Fitting a minibinder to a bacterial transcriptional regulator

The binder covers a patch of helices and loops on its target, a bacterial transcriptional regulator. On one side of the patch, a glutamate lies beside a loop with an accessible backbone. On the other, tyrosines, a proline and a histidine present their rings.

The target sequence is: MPVRNNLIGLLEKKGKSLYWLAQETGISYPTLHKISKNETDSIKFSILELICKVLECRLEEFLEIKE

The starting design, a 94-residue helical minibinder, is: MSEEEREIRRYLRKARRAFELAERNRGNEDLFNYYMEQLAAYALKALEIHNKETGGKMTEESRVFDDLIGAVQNNQDDPEKVRRDLELLLEMFD

A model of the two together, with the target as the first chain:
Amino acid sequence: MPVRNNLIGLLEKKGKSLYWLAQETGISYPTLHKISKNETDSIKFSILELICKVLECRLEEFLEIKE
Amino acid sequence: MSEEEREIRRYLRKARRAFELAERNRGNEDLFNYYMEQLAAYALKALEIHNKETGGKMTEESRVFDDLIGAVQNNQDDPEKVRRDLELLLEMFD
């Protein structure tokens, strides 16, 4: 059962670009791009914390477990 | 055309030139990688200006920038896709 993220959906809701998120979080643009495409097997807890803090979202809004 | 849009176009033309040089050198791994890195660098400079001018808003242009730069930086280099995105960006900025 794959875990996926809703990064693009959250950015769309906030009206902010992926590049903006890179600038606000300090996470590299290539890393965020791979995350946005769900092309990684893992995400560091520090990265999850930064993303959710800047986007002001809950973890369950960012990560999905498809049932 | 604003000064910022003119500067964005200037960087996009440099990115297109770098792409053309990369394509002409596909048989030389070192030169190809050098020009693809230049492509990404120029596209990022254009995106930086756009991001500053828009306050970081998600725009149609930012989506195309993301697609282009992400493909190049993650070694997902479909040359038709790169060319299409570059031409689309140049058209979007006049």

Every structure here is computed, and every verdict on binding is predicted from a modeled interface rather than measured.

At the start, Leu47 and Asn51 in binder helix 2 rest against target Tyr19. The following loop makes backbone hydrogen bonds with target Gly15, Lys16 and Ser17. In binder helix 3, Arg63 forms a salt bridge with target Glu12, Asp66 and Ile69 meet target Tyr29, and Gln73 lies against target Pro30. All swaps are in the binder, and each variant is built from and compared with the baseline, the best design so far.

With Leu47Val, Arg63Tyr, Gly70Asn and Ala71Lys, the first variant is predicted to be a far poorer binder than the starting design. No reliable bound arrangement emerges, so its contacts are unknown. Tyrosine cannot replace the charge that Arg63 offers target Glu12, and valine has less reach toward target Tyr19. The other swaps add bulk near target His33. Any of these could contribute, and none is kept.

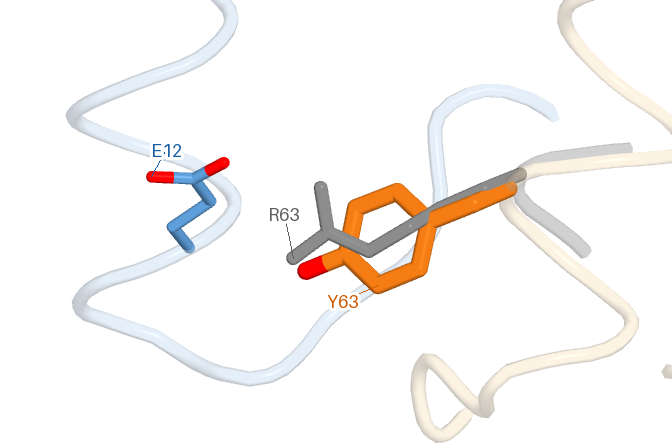
Arg63Tyr near target Glu12, with the variant overlaid on the earlier pose, the old side chain gray, the new one orange and the target residue blue. Dashes in these pictures mark polar contacts in a single prediction; a bond that most other predictions lack is treated as absent in the text.

The variant combining Glu5Ser, Met58Leu, Ser62Thr and Gln73Tyr is classed by prediction as affinity-enhancing. In helix 3, Tyr73 lies against target Tyr29 as well as Pro30, and Thr62 settles against target Ser17, which serine only grazes. In the loop, Leu58 loses target Leu11 but keeps the backbone bond to Gly15. Position 5 has no lasting target contact. Elsewhere, binder Glu48 meets target Tyr19 and binder Asn51 hydrogen-bonds to target Ser17, while binder Asn74 eases off target Lys34. The added ring and methyl group plausibly improve packing, though no swap can be credited alone. This variant becomes the baseline.

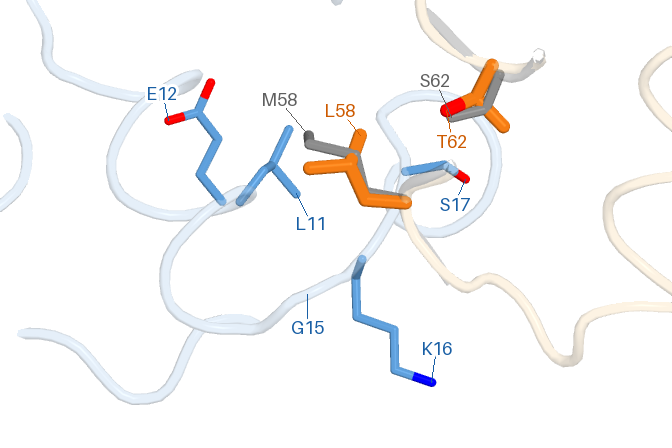
Met58Leu and Ser62Thr beside target Leu11, Glu12, Gly15, Lys16 and Ser17.

Bearing Lys57His, the binder is predicted to bind less strongly. Both side chains leave this loop position only skimming target Gly15, Lys16 and Ser17, and neighboring binder Gly56 even gains a hydrogen bond to Ser17. The contacts do not explain the decline, and Lys57 stays.

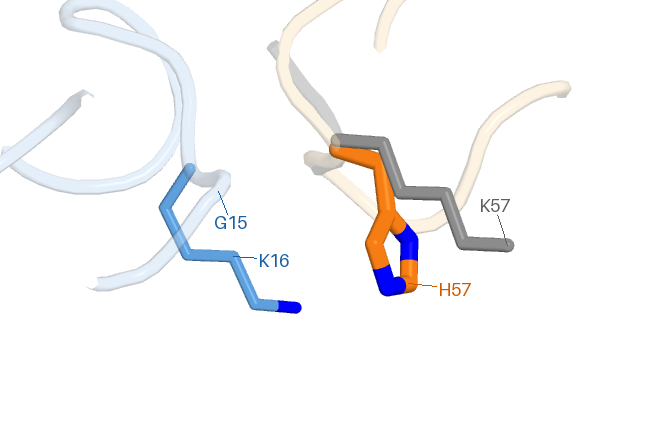
Lys57His beside target Gly15 and Lys16.

Carrying Gly56Tyr, Gly70Tyr and Tyr73Trp, the binder forms a far weaker predicted interaction than the baseline does. It cannot be placed on the target with confidence. In the baseline, Gly56 bonds backbone to backbone with target Ser17, and Gly70 sits near target His33. Glycine permits close approach, so rings at these sites may hold the chains apart, while tryptophan may overfill the space by target Tyr29 and Pro30. The swaps are discarded.

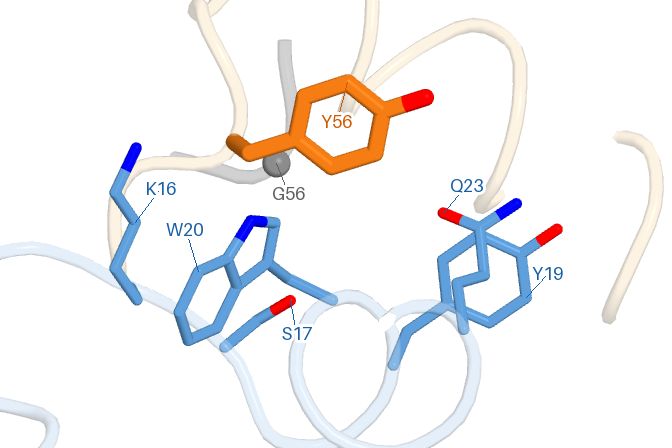
Gly56Tyr with target Lys16, Ser17, Tyr19, Trp20 and Gln23.

Leu44Val renders the modeled binder less sticky toward the target. From helix 2, Leu44 spans target Tyr19 and Tyr29, whereas the shorter valine reaches only Tyr29. Binder Tyr73 picks up target His33, but this apparently does not compensate, and leucine is retained.

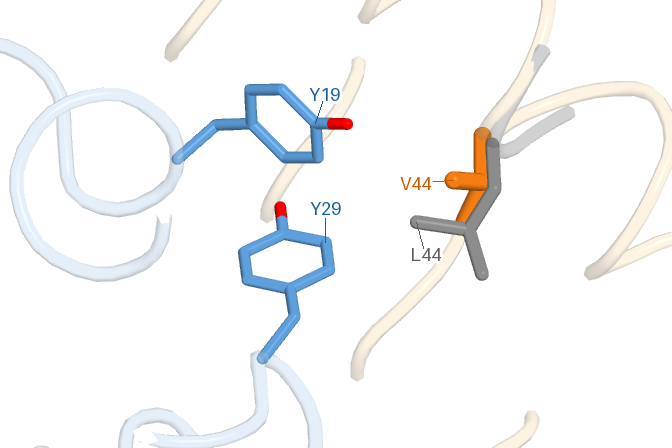
Leu44Val with target Tyr19 and Tyr29.

Leu44Glu, at the same position, is predicted to give a poorer binder than the baseline. Glutamate also keeps target Tyr29 and loses Tyr19, and it brings a charge against an aromatic surface. Together, the two variants suggest that leucine's value lies in bridging the rings. The baseline stands.

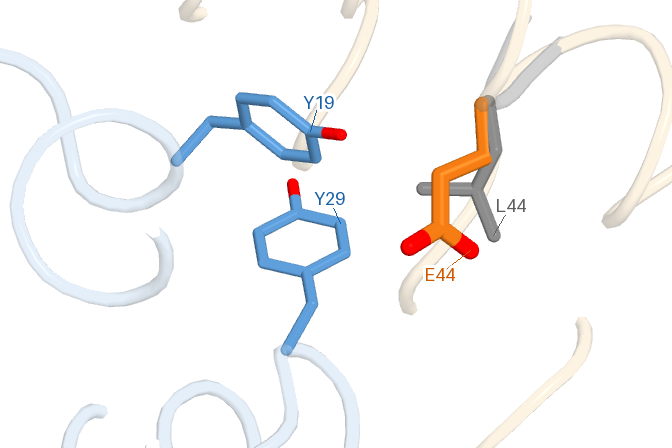
Leu44Glu with target Tyr19 and Tyr29.

The Leu58Gln variant is computed to be roughly affinity-neutral. Glutamine preserves the backbone bond to target Gly15, lies along Gly15, Lys16 and Ser17, and hydrogen-bonds to target Glu12 where leucine simply rests against it. Meanwhile binder Asn51 loses its bond to target Ser17. Gains and losses may cancel, and Leu58 remains.

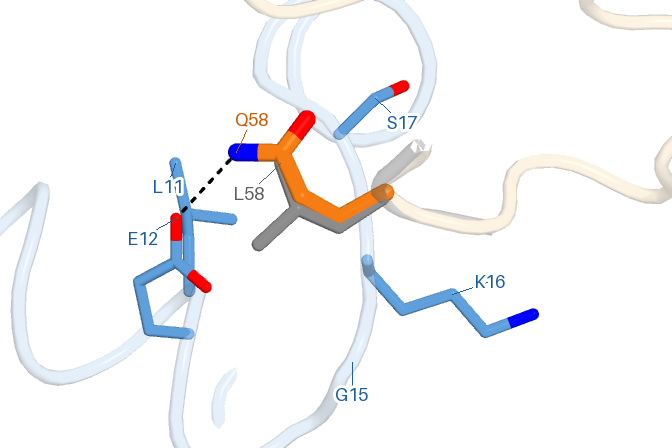
Leu58Gln among target Leu11, Glu12, Gly15, Lys16 and Ser17.

Bearing Arg63Phe, Ile69Phe, Tyr73Phe and Asn74Ser, all in helix 3, the binder is expected to bind far less strongly. No convincing complex results. Phe63 cannot form a salt bridge with target Glu12, and Phe69 may crowd target Tyr29. Position 73 also loses its hydroxyl, and the peripheral position 74 shrinks. These effects cannot be separated, and the variant is set aside.

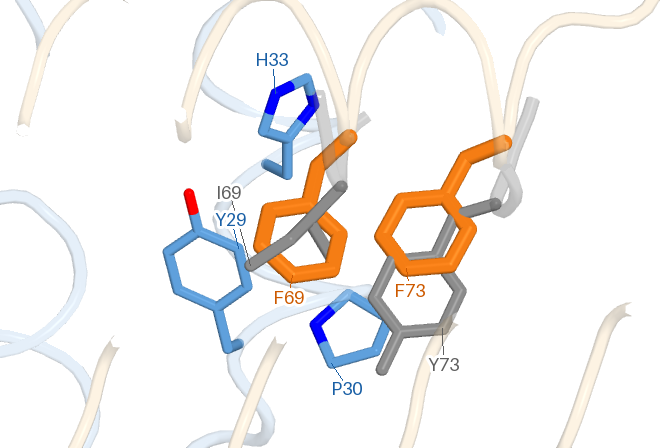
Tyr73Phe and Ile69Phe near target Tyr29, Pro30 and His33.

Carrying Ile69Lys alone, the binder has a far weaker computed interaction with the target. Ile69 presses against target Tyr29, but with lysine the binder's placement becomes uncertain. A likely reason is that lysine trades a compact hydrophobic surface for a charge that is costly to remove from water. The swap is dropped.

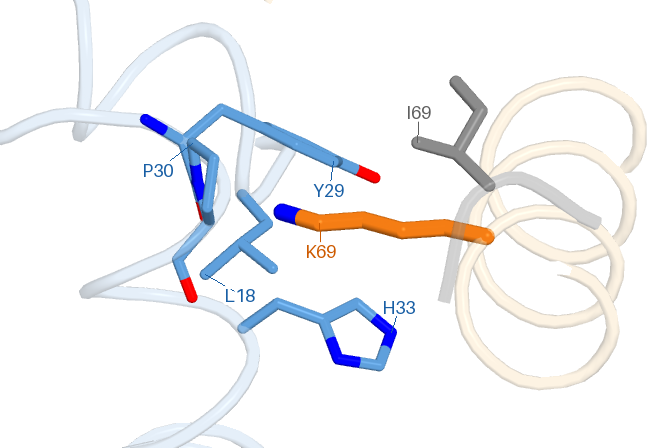
Ile69Lys overlaid on the earlier pose, with target Leu18, Tyr29, Pro30 and His33.

Together, Leu47Met, Lys57Pro, Leu58Phe and Tyr73Leu are predicted to make the binder far less sticky. There is no dependable complex to inspect. Proline may distort the loop that follows target Gly15 to Ser17, and phenylalanine may fit poorly beside it. The other swaps alter side chains that meet target Tyr19, Tyr29 and Pro30. The cause remains open, and the baseline is unchanged.

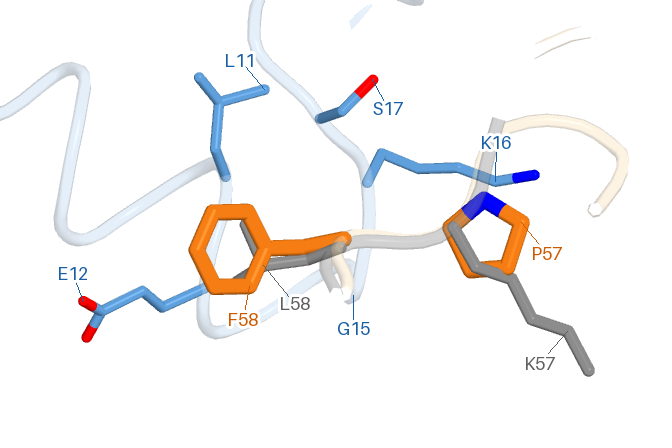
Leu58Phe and Lys57Pro overlaid on the earlier pose, with target Glu12, Gly15, Lys16 and Ser17.

Ile69Leu is predicted to give a better binder than the baseline. Both isomers rest against target Tyr29, so the contacts alone do not distinguish them. Leucine branches farther from the backbone and generally suits a helix better, while keeping the hydrophobic character that lysine sacrifices. It may therefore steady helix 3 or fit the ring more closely. Leu69 joins the baseline.

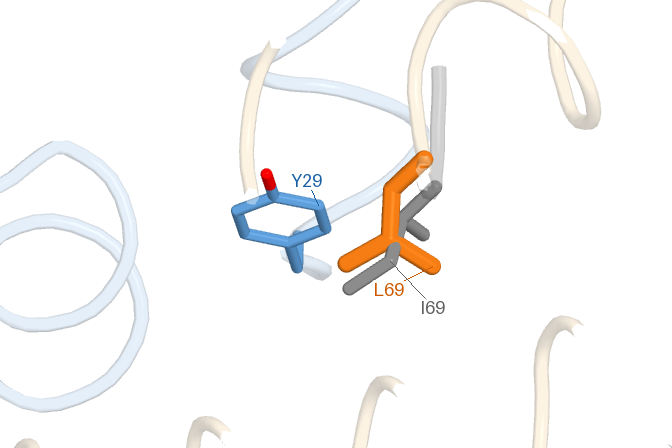
Ile69Leu beside target Tyr29.

The Glu48Gly variant is classed as affinity-enhancing in the prediction. Glu48 in helix 2 leans on target Tyr19, while glycine hardly reaches it, so added contact cannot explain the gain. Removing a carboxylate from beside the ring may relieve crowding or the cost of shedding water. Gly48 is carried forward.

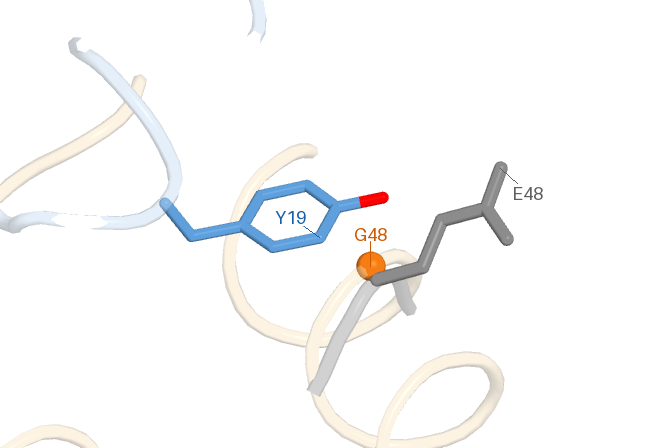
Glu48Gly beside target Tyr19.

Bearing Asn51Ile, Gly70Thr and Tyr73Arg, the binder is predicted to hold the target far less strongly. Its bound position is unresolved. Isoleucine cannot reproduce the side-chain hydrogen bonding of Asn51, the partner of target Ser17. Threonine adds a branch near target His33, and arginine replaces the ring against target Tyr29 and Pro30. Each is a plausible liability, and none is adopted.

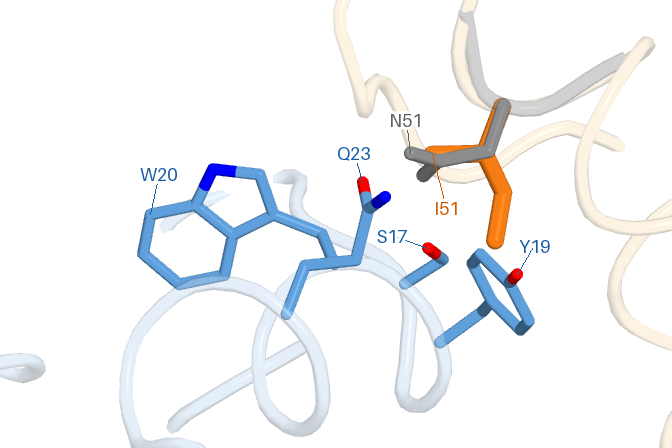
Asn51Ile overlaid on the earlier pose, with target Ser17, Tyr19, Trp20 and Gln23.

Carrying Ala22Gly, Asn33Lys and Asp94Gln, the binder forms a stronger modeled interaction than the baseline does. These positions lie in helix 1, in helix 2 and at the chain's end, and none has a persistent target contact before or after. Any effect is presumably indirect, perhaps through shape or a less negative overall charge. All three swaps enter the baseline.

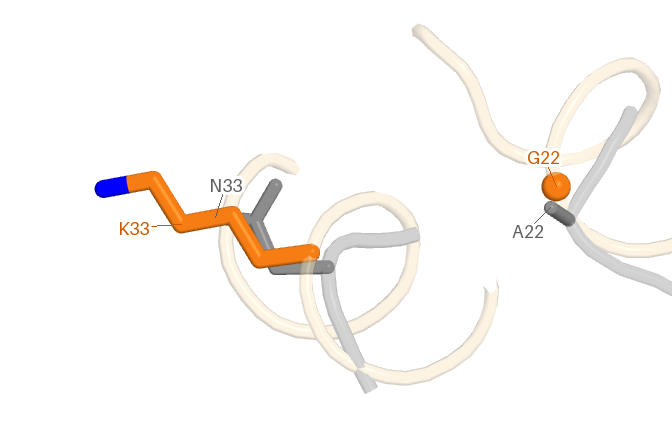
Ala22Gly and Asn33Lys, with no target residue close enough to be drawn.

Asn51Gln, Arg63Lys and Phe65Met render the binder far less sticky in the prediction. Gln51 preserves both the bond to target Ser17 and the contact with Tyr19. Lys63, although still positive, loses the salt bridge to target Glu12, and Met65 loses phenylalanine's glancing contact with target Tyr29. The salt bridge is the leading suspect, since lysine lacks arginine's reach and broad hydrogen-bonding tip, but the swap is not tested alone. The baseline stays.

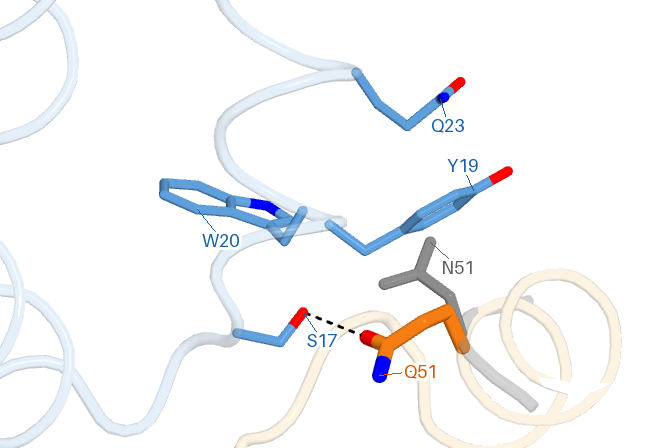
Asn51Gln with target Ser17, Tyr19, Trp20 and Gln23.

Asn74Asp gives a binder predicted to be about on par with the baseline. Asn74 in helix 3 only brushes target Glu39. Aspartate gains a salt bridge to target Lys37 but also puts its negative charge near Glu39, so attraction and repulsion may offset each other. Asn74 is retained.

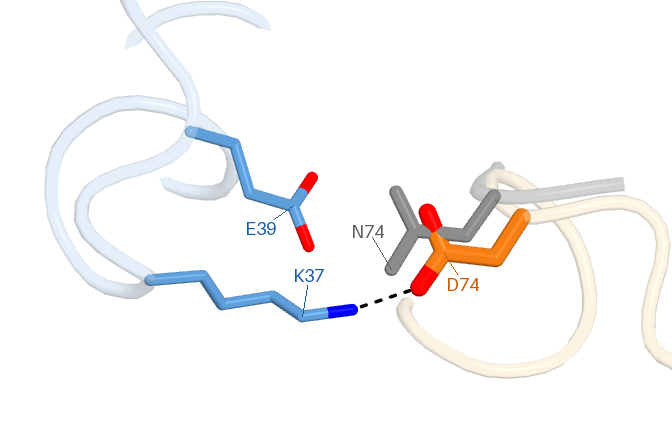
Asn74Asp with target Lys37 and Glu39.

The variant with Leu58Asn, Arg63Ala and Phe65Leu is computed to be strongly affinity-reducing. Asn58 keeps the backbone bond to target Gly15 but no longer rests on Glu12, and Ala63 gives up the salt bridge to that same glutamate. Leu65, like phenylalanine, only grazes target Tyr29. Losing the grip on target Glu12 is the likeliest explanation, though the swaps' shares are unknown. None is kept.

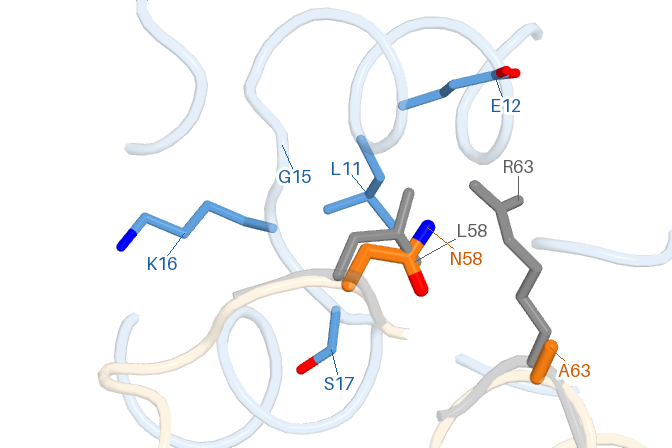
Leu58Asn and Arg63Ala with target Leu11, Glu12, Gly15, Lys16 and Ser17.

The best design overall carries Glu5Ser, Ala22Gly, Asn33Lys, Glu48Gly, Met58Leu, Ser62Thr, Ile69Leu, Gln73Tyr and Asp94Gln, and it is predicted to bind far better than the starting design.

Its sequence is: MSEESREIRRYLRKARRAFELGERNRGNEDLFKYYMEQLAAYALKALGIHNKETGGKLTEETRVFDDLLGAVYNNQDDPEKVRRDLELLLEMFQ

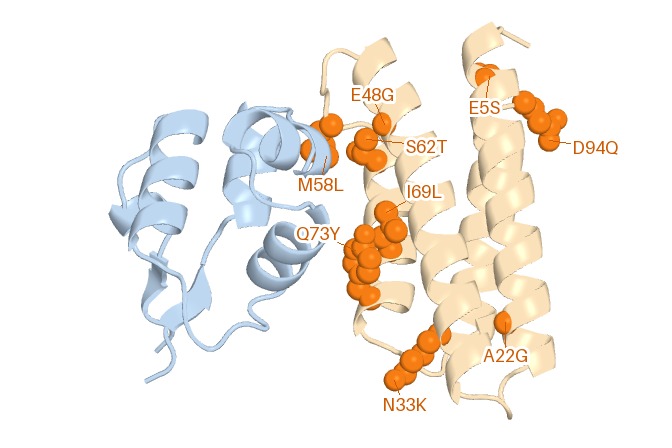
The whole final complex, with the target pale blue, the binder pale orange and the side chains that differ from the start as orange spheres.

Against this target, the predictions favor well-fitted hydrophobic cover for the exposed rings. Binder Leu44 and Leu47 span target Tyr19 and Tyr29, binder Leu69 meets Tyr29, and binder Tyr73 lies across target Tyr29, Pro30 and His33. Single swaps support leucine over valine or glutamate at 44, leucine over isoleucine and especially lysine at 69, and glycine over glutamate at 48. All three positions fare better without a charged side chain beside the tyrosines.

Around this core, the favored design supplies polar partners. Binder Asn51 bonds to target Ser17, with binder Thr62 resting alongside, and binder Asp66 bonds to target Tyr29 and His33. Binder Gly55, Gly56 and Leu58 hold the target loop through backbone hydrogen bonds, with glutamine also tolerated at 58, and binder Arg63 pairs with target Glu12. The predictions argue against replacing Arg63 or enlarging Gly56 and Gly70, although that evidence comes only from combined swaps. They also disfavor histidine at 57 and show no clear benefit from a negative charge at 74, where the target presents both charges.